# Binder Mutants Against the Flagellar Protein FlhE

The target is the flagellar protein FlhE from Herbaspirillum.

Target sequence: MRTALVATLGVALASAVSAQTRVDRTLSVPATGAPAIVSPHAAAVTPPPQSTAPAPPVPRGPSGSYAADAMGATILAKNADYETTFSIGTPVPPGASISNVSWRYGLSEKPVGFEAVLCWNNRQRCWNVTNNASGSTGAFNGKDAAQPFTLHYRVKGGGQLGPPARGEMNQVIVTYQLPG

Starting binder, the first working design: EEEFEVYDDDGNYYFIFDSDGDTYTALAFFNDPDSDSFKWLDATIEEDNGWYLITLEDDNGEEYELWAEEEQ

Every structure and binding effect described here is a computer prediction; none has been measured in a laboratory.

## Mutant 1

Q: Does E2P/F15M/S37A/A68Y make the binder stick better to the target?

A: No, predicted binding becomes far worse, and the working design stands. In that design, binder Glu2 forms a salt bridge with the target's Arg25, Phe15 lies against Val117, Cys126, Trp127 and Asn128, and Ala68 sits on Leu27, Ser28 and Val29. Ser37 is only marginally near Arg123. The mutant has no dependable modelled pose, so its new contacts can't be read. Pro2 has no charge to offer Arg25, which probably hurts, but four mutations came together and none can be singled out.

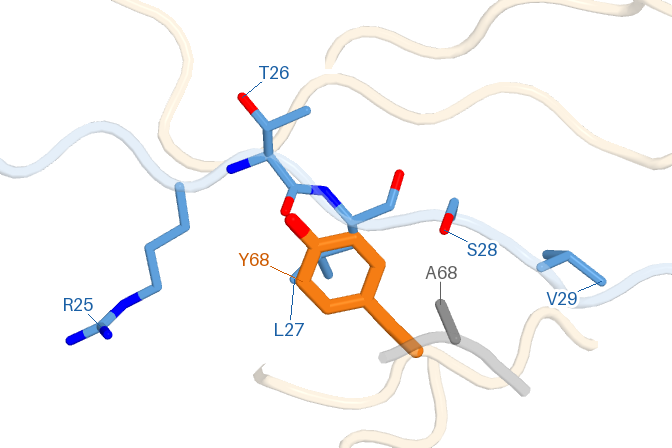
Close-up of A68Y laid onto the earlier design's pose, with the old side chain gray, the new one orange and the target's Arg25, Thr26, Leu27, Ser28 and Val29 blue. These views use one predicted model apiece and draw its polar contacts as dashes; the description keeps to bonds found in a majority of the models.

## Mutant 2

Q: I'm tempted to drop D9I/Y13N from the panel. Would that mean missing a better binder?

A: No, drop it; binding is predicted to be worse, so the working design is kept. Ile9 still touches the target's Ala31, as Asp9 did. Tyr13 covers Arg123, Gln124, Arg125 and Cys126, and its side chain hydrogen-bonds to the backbone of Cys126. Asn13 keeps only a hydrogen bond, now to the backbone of Arg123. The pose also shifts, costing binder Leu27 its contact with Val117 and Phe29 its contact with His152. A likely reason is that small, polar Asn cannot replace the broad surface of an aromatic ring.

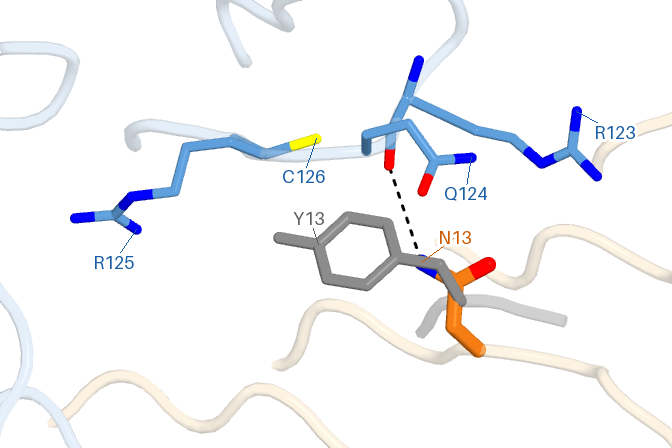
Close-up of Y13N with the target's Arg123, Gln124, Arg125 and Cys126.

## Mutant 3

Q: Is the F17I/S35K variant going to bind the target worse?

A: Yes, far worse by prediction, and the working design is unchanged. Phe17, on the binder's second strand, rests on the target's Glu115, Val117 and Asn128. Ser35, in a loop, only just reaches Arg123. No reliable pose emerges for the mutant. Lys35 would bring a positive charge near Arg123, a plausible penalty, though the loss of Phe17's ring cannot be separated from it.

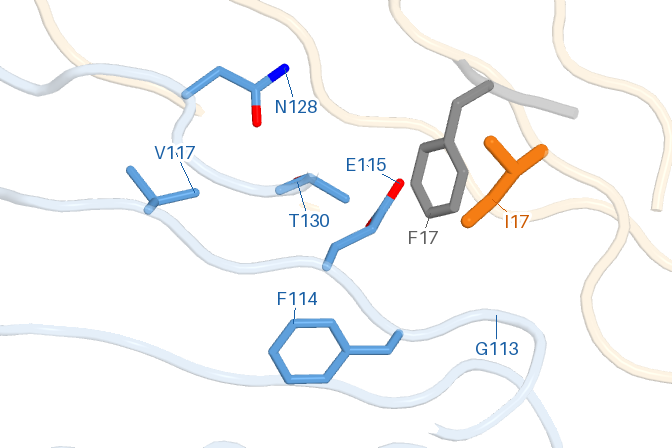
Close-up of F17I with the target's Gly113, Phe114, Glu115, Val117, Asn128 and Thr130.

## Mutant 4

Q: Should Y7E/D9A/F17Y/F30Y go into the affinity-maturation round?

A: No; it is predicted to undermine binding severely, and the working design carries on. Glu7 keeps the backbone hydrogen bonds with the target's Leu27 and Val29, but loses Tyr7's contact with Thr26 and its side-chain hydrogen bond to the backbone of Gln124. Ala9 makes only slight contact with Val29 and Ala31. Tyr17 keeps all of Phe17's contacts and adds a hydrogen bond to Glu115. Tyr30 loses the backbone hydrogen bond to Arg123. Elsewhere, binder Ser19 loses its hydrogen bonds to Glu115 and Lys156. The lost polar contacts may explain the drop, but no single mutation can be blamed.

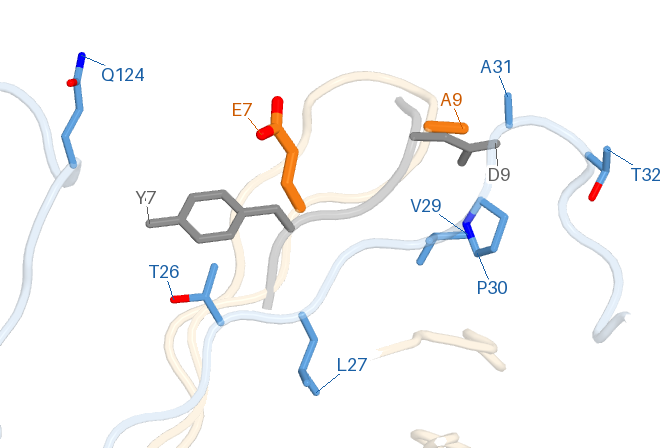
Close-up of Y7E and D9A with the target's Thr26, Leu27, Val29, Pro30, Ala31, Thr32 and Gln124.

## Mutant 5

Q: Is the W51I/D59S variant worse at binding the target than the working design?

A: No, the two are predicted to be about equal, so the working design is not replaced. Trp51 lies against the target's Pro30, while Ile51 has no steady contact. Asp59 hydrogen-bonds to Asn79, while Ser59 is merely nearby. Since both contacts fade without a visible cost, they probably contribute little to the modelled binding.

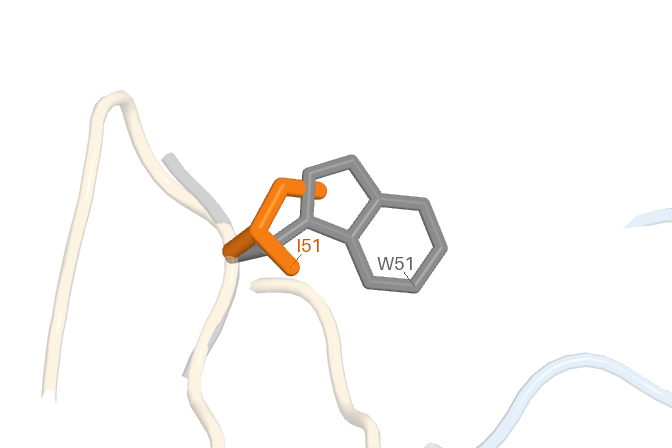
Close-up of W51I, the old binder laid onto the new pose, with no target residue close enough to be drawn.

## Mutant 6

Q: Would F15I/F17M/I54V/E71I improve binding to the target?

A: No, it makes predicted binding far worse, and the working design remains. Phe15 and Phe17 together cover the target's Val117 and Asn128, with Phe15 also reaching Cys126 and Trp127 and Phe17 reaching Glu115. Glu71 pairs through its backbone with Thr26 and hydrogen-bonds to Ser28. Ile54 makes only fleeting contact with Leu27. The mutant's pose is too uncertain to read. Removing two aromatic rings at once is a likely part of the loss, but the other mutations may share it.

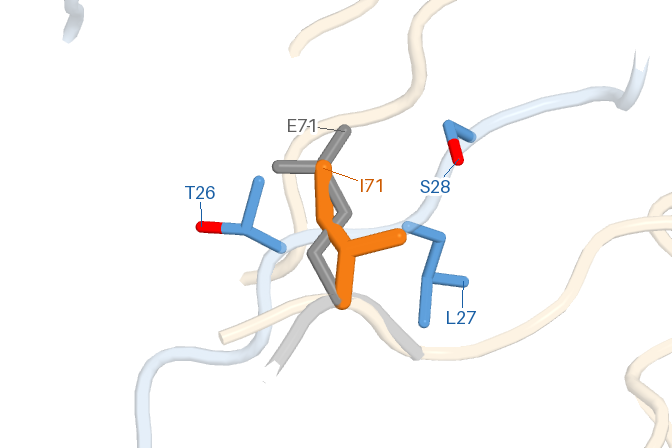
Close-up of E71I laid onto the earlier design's pose, with the target's Thr26, Leu27 and Ser28.

## Mutant 7

Q: If E3D/F17L/Y52F/D59E is left out, is a better binder lost?

A: No, leave it out; predicted binding falls far below the working design, which is retained. Glu3 forms a salt bridge with the target's Arg22 and backbone hydrogen bonds with Val23 and Arg25. Phe17 covers Glu115, Val117 and Asn128, Tyr52 touches Leu27, and Asp59 hydrogen-bonds to Asn79. The model settles on no trustworthy pose. Leu17 lacks the aromatic ring, which may matter, yet the shorter acid at position 3 could matter too.

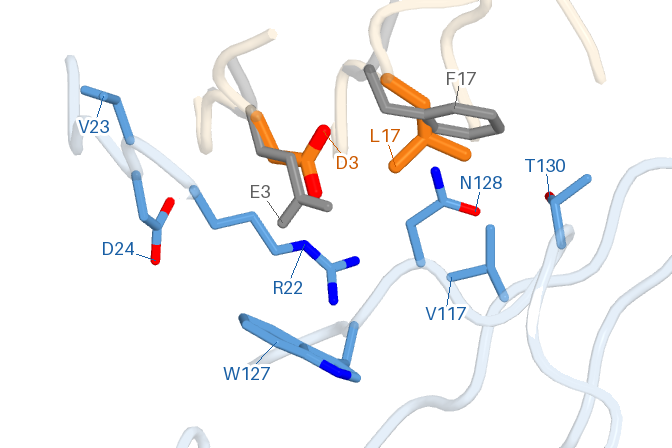
Close-up of E3D and F17L laid onto the earlier design's pose, with the target's Arg22, Val23, Asp24, Val117, Trp127, Asn128 and Thr130.

## Mutant 8

Q: Is the E5D/E71K variant expected to bind worse?

A: No, about equally well by prediction, and the working design is kept. Asp5 preserves Glu5's salt bridge with the target's Arg125 and its backbone hydrogen bonds with Arg25 and Leu27, while still placing a negative charge near Asp24. Lys71 keeps the backbone pairing with Thr26 but loses Glu71's contacts with Ser28. The likely reason for the tie is that Asp carries the same charge as Glu.

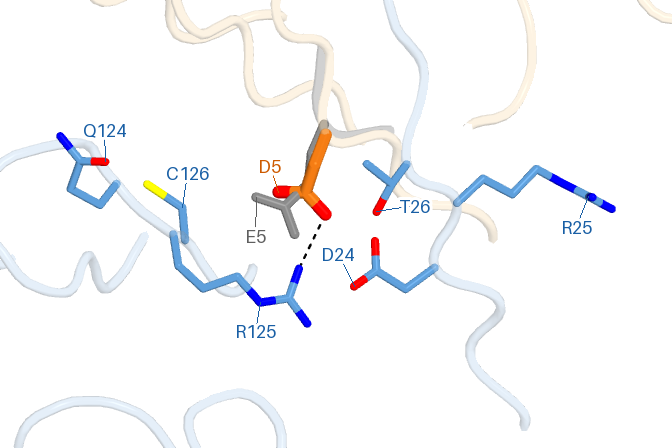
Close-up of E5D with the target's Asp24, Arg25, Thr26, Gln124, Arg125 and Cys126.

## Mutant 9

Q: Does D9E/E69P deserve a place in the affinity-maturation round?

A: No; binding is predicted to be far worse, and the working design holds. Glu69 pairs through its backbone with the target's Ser28 and touches Pro30; Pro69 has no steady contact. Glu9 leaves Ala31 and ends up loosely near Thr21 and Arg22. The pose shifts, and binder Glu2 and Glu3 lose their salt bridges with Arg25 and Arg22. Proline is a poor fit for strand pairing, so Pro69 may be what disturbs the edge, though D9E was changed as well.

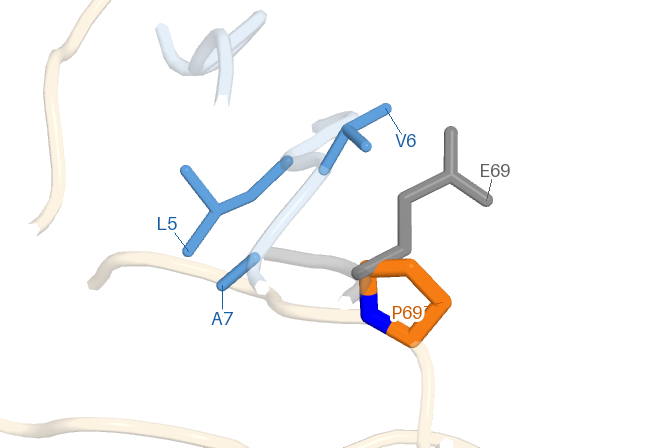
Close-up of E69P, the old binder laid onto the new pose, with the target's Leu5, Val6 and Ala7.

## Mutant 10

Q: Compared with the working design, is E5Q/F17K the weaker binder?

A: Yes, it is predicted to be far weaker, so nothing changes in the working design. Glu5 forms a salt bridge with the target's Arg125, which uncharged Gln cannot do. Phe17 lies on Glu115, Val117 and Asn128. The mutant's pose is unresolved. Lys17 would put a charge where a ring covers Val117, a probable penalty, but the two mutations are not separated.

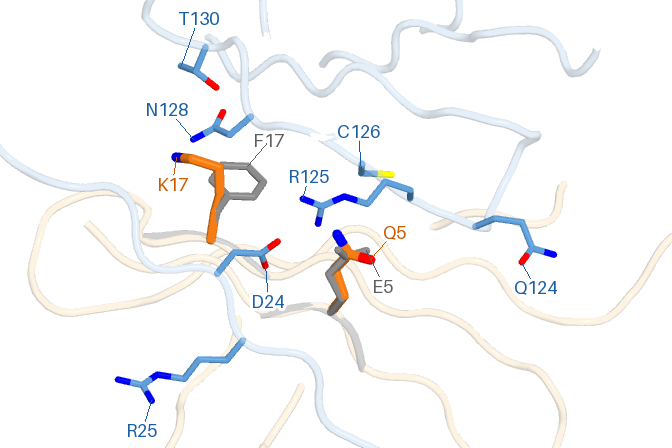
Close-up of E5Q and F17K laid onto the earlier design's pose, with the target's Asp24, Arg25, Gln124, Arg125, Cys126, Asn128 and Thr130.

## Mutant 11

Q: Does E1R/D8E/D42S/E71R give a tighter binder?

A: No, predicted binding is far worse, and the working design survives. Glu1 makes backbone hydrogen bonds with the target's Thr21 and Val23, Asp8 touches Val29, Asp42 forms a salt bridge with Arg154, and Glu71 contacts Thr26 and Ser28. No pose can be trusted for the mutant. Ser42 has no charge to hold Arg154, which may contribute, but the share of each mutation is unknown.

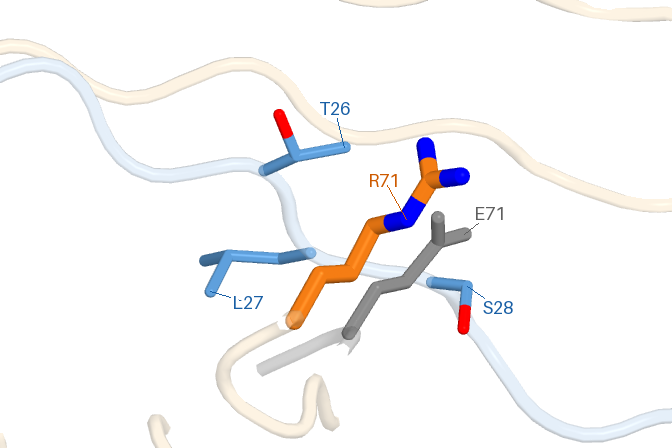
Close-up of E71R laid onto the earlier design's pose, with the target's Thr26, Leu27 and Ser28.

## Mutant 12

Q: I'm inclined to skip E5N/D9A/Y13F/E69K. Would that be a mistake?

A: Yes, keep it; it is predicted to bind better, and it becomes the working design. Asn5 gives up the salt bridge with the target's Arg125, but its side chain hydrogen-bonds to Asp24 and to the backbone of Cys126. Ala9 still touches Ala31. Phe13 keeps all of Tyr13's packing while losing its hydrogen bond to Cys126. Lys69 keeps the backbone pairing with Ser28. Removing the negative charge beside Asp24 is a plausible benefit, though the four mutations share the credit.

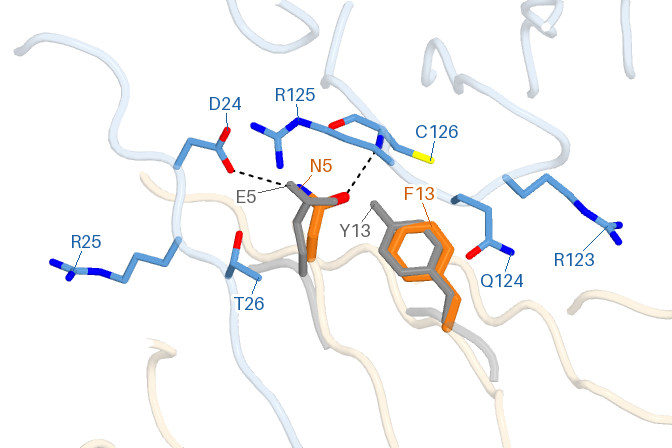
Close-up of E5N and Y13F with the target's Asp24, Arg25, Thr26, Arg123, Gln124, Arg125 and Cys126.

## Mutant 13

Q: Starting from the new working design, will N5E/F17Y bind worse?

A: Yes, far worse by prediction, so Asn5 and Phe17 stay. Glu5 regains the salt bridge with the target's Arg125 but loses Asn5's hydrogen bonds to Asp24 and the backbone of Cys126. Tyr17 gains a hydrogen bond to Glu115 and still covers Val117 and Asn128. Binder Glu3 loses contacts with Arg22, Asp24 and Trp127. The negative charge returning beside Asp24 may be part of the cause, but F17Y could be as well.

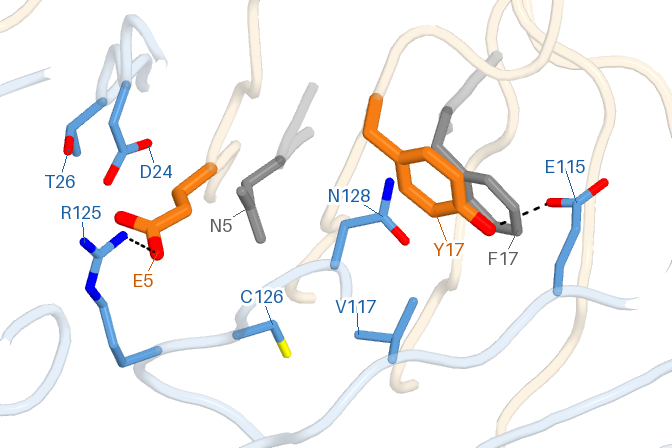
Close-up of N5E and F17Y with the target's Asp24, Thr26, Glu115, Val117, Arg125, Cys126 and Asn128.

## Mutant 14

Q: Should E1D/V6L/F13M/F15R advance to affinity maturation?

A: No; it is predicted to weaken binding greatly, and the working design is untouched. Glu1 now forms a salt bridge with the target's Arg22, Val6 touches Leu27, Phe13 covers Arg123 through Cys126, and Phe15 covers Val117, Cys126, Trp127 and Asn128. The mutant's own contacts cannot be modelled with confidence. Arg15 would set a charge against Val117 and Trp127, a likely problem, but not one isolated from the other three mutations.

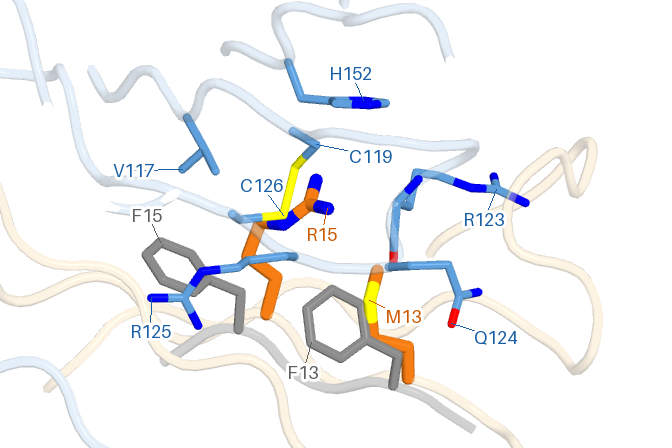
Close-up of F15R and F13M laid onto the earlier design's pose, with the target's Val117, Cys119, Arg123, Gln124, Arg125, Cys126 and His152.

## Mutant 15

Q: Is F4L/F17I/L27N/K69F inferior to the working design?

A: Yes, far inferior by prediction, and the working design continues. Phe4 lies on the target's Arg25 and Leu27, Phe17 on Glu115, Val117 and Asn128, and binder Leu27 on Val117 and His152. Lys69 pairs with Ser28 through its backbone. The new pose is not dependable. Polar Asn27 probably suits Val117 poorly, but this cannot be told apart from the other changes.

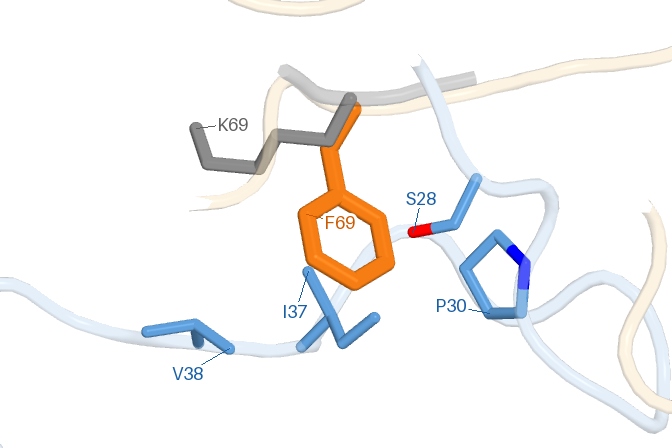
Close-up of K69F laid onto the earlier design's pose, with the target's Ser28, Pro30, Ile37 and Val38.

## Mutant 16

Q: Can F29L/P33S/Y52F/K69I raise binding?

A: No, it is predicted to bind worse, and the working design stays in place. Leu29 keeps Phe29's contact with the target's Arg123 but loses Cys126 and His152. Position 33 has no steady contact before or after. Phe52 keeps Leu27 and adds Arg25, and Ile69 keeps the backbone pairing with Ser28. The smaller, non-aromatic Leu29 is the likeliest weak point, since the other positions hold their contacts.

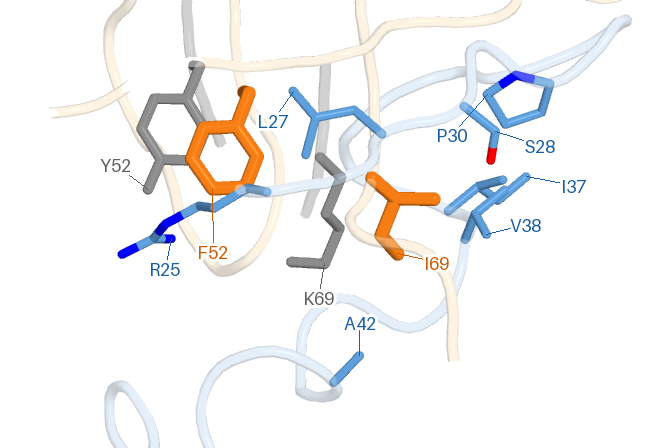
Close-up of K69I and Y52F with the target's Arg25, Leu27, Ser28, Pro30, Ile37, Val38 and Ala42.

## Mutant 17

Q: Would striking N5Y/F29Y from the panel cost a better binder?

A: No, strike it; predicted binding is far worse, and the working design is kept. Tyr5 touches the target's Asp24 and Arg125 and hydrogen-bonds to Arg125 and to the backbone of Cys126, but loses the hydrogen bond to Asp24. Tyr29 keeps Arg123 and loses Cys126 and His152. Binder Glu3 also loses Asp24 and Trp127. These losses point downward, but with several contacts gained, they do not fully explain so large a drop.

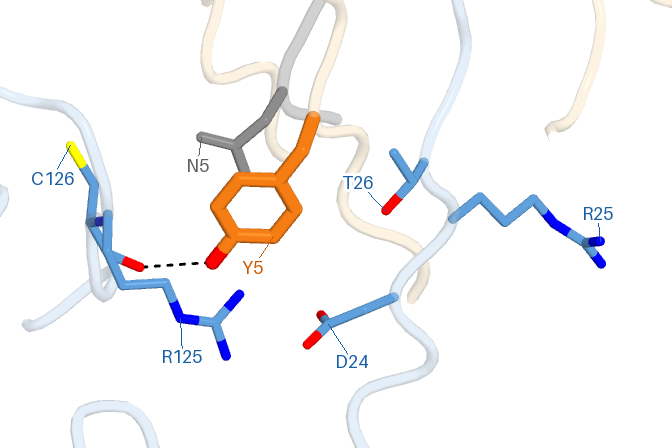
Close-up of N5Y with the target's Asp24, Arg25, Thr26, Arg125 and Cys126.

## Mutant 18

Q: Is Y7P/F38L going to be a poorer binder?

A: No, it is predicted to be better, and it becomes the working design. Pro7 keeps the backbone hydrogen bond with the target's Val29 but gives up the one with Leu27, the contact with Thr26 and the hydrogen bond to the backbone of Gln124. Leu38 still touches Asp81. Meanwhile binder Trp40 gains contacts with Glu115 and Val117. That gain may help, but the losses at position 7 leave the improvement only partly explained.

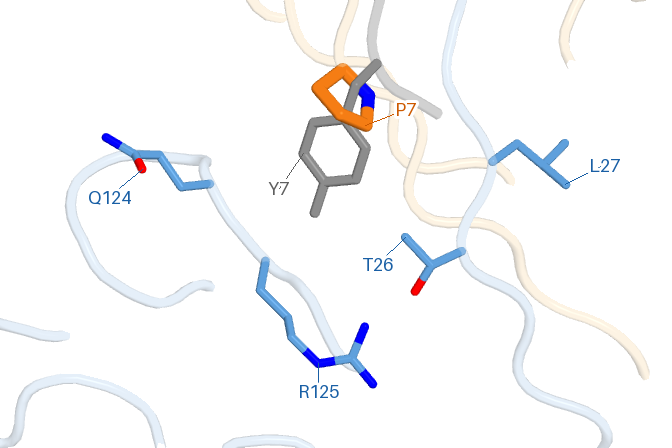
Close-up of Y7P with the target's Thr26, Leu27, Gln124 and Arg125.

## The best design

The best predicted design is the last working design, which carries E5N, Y7P, D9A, Y13F, F38L and E69K relative to the start.

Final binder sequence: EEEFNVPDADGNFYFIFDSDGDTYTALAFFNDPDSDSLKWLDATIEEDNGWYLITLEDDNGEEYELWAKEEQ

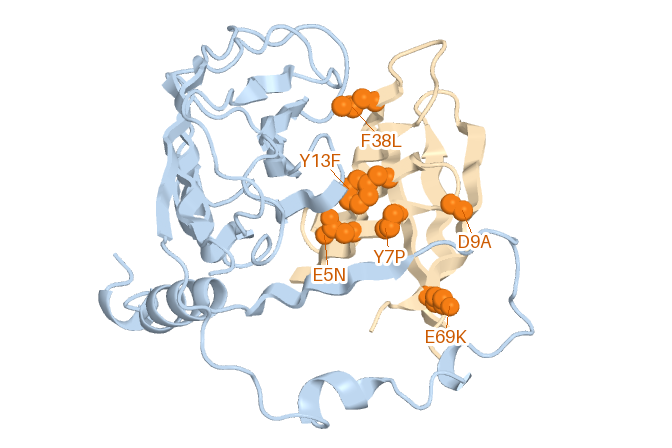
The whole final complex, with the target pale blue, the binder pale orange and the side chains that differ from the start shown as orange spheres.

## What this target wants from a binder

The predictions favor an aromatic core on the binder's middle strands. Phe15 and Phe17 cover the target's Val117 and Asn128, and every mutant that changes either one falls far behind, though always with other mutations alongside. Even Tyr17, which keeps most of the contacts, appears only in losing company. Phe29 also looks worth keeping, and position 13 favors a ring: Phe is accepted, while mutants with Asn or Met there decline.

Around this core, the predictions favor acids facing the target's basic residues, as with Glu3 and Arg22, Asp42 and Arg154, or Glu70 and Arg25, although Glu70 was never varied. Position 5, beside Asp24, seems to favor Asn, while Glu and Asp performed alike in the starting design.

At position 69, backbone pairing with Ser28 seems to matter more than the side chain: Lys is accepted, while the mutant with Pro falls far behind. Proline is not barred everywhere, since Pro7 sits in the best design. Positions 51 and 59 look tolerant. What the predictions advise against is putting charged or small polar side chains in the aromatic core, or trimming its rings.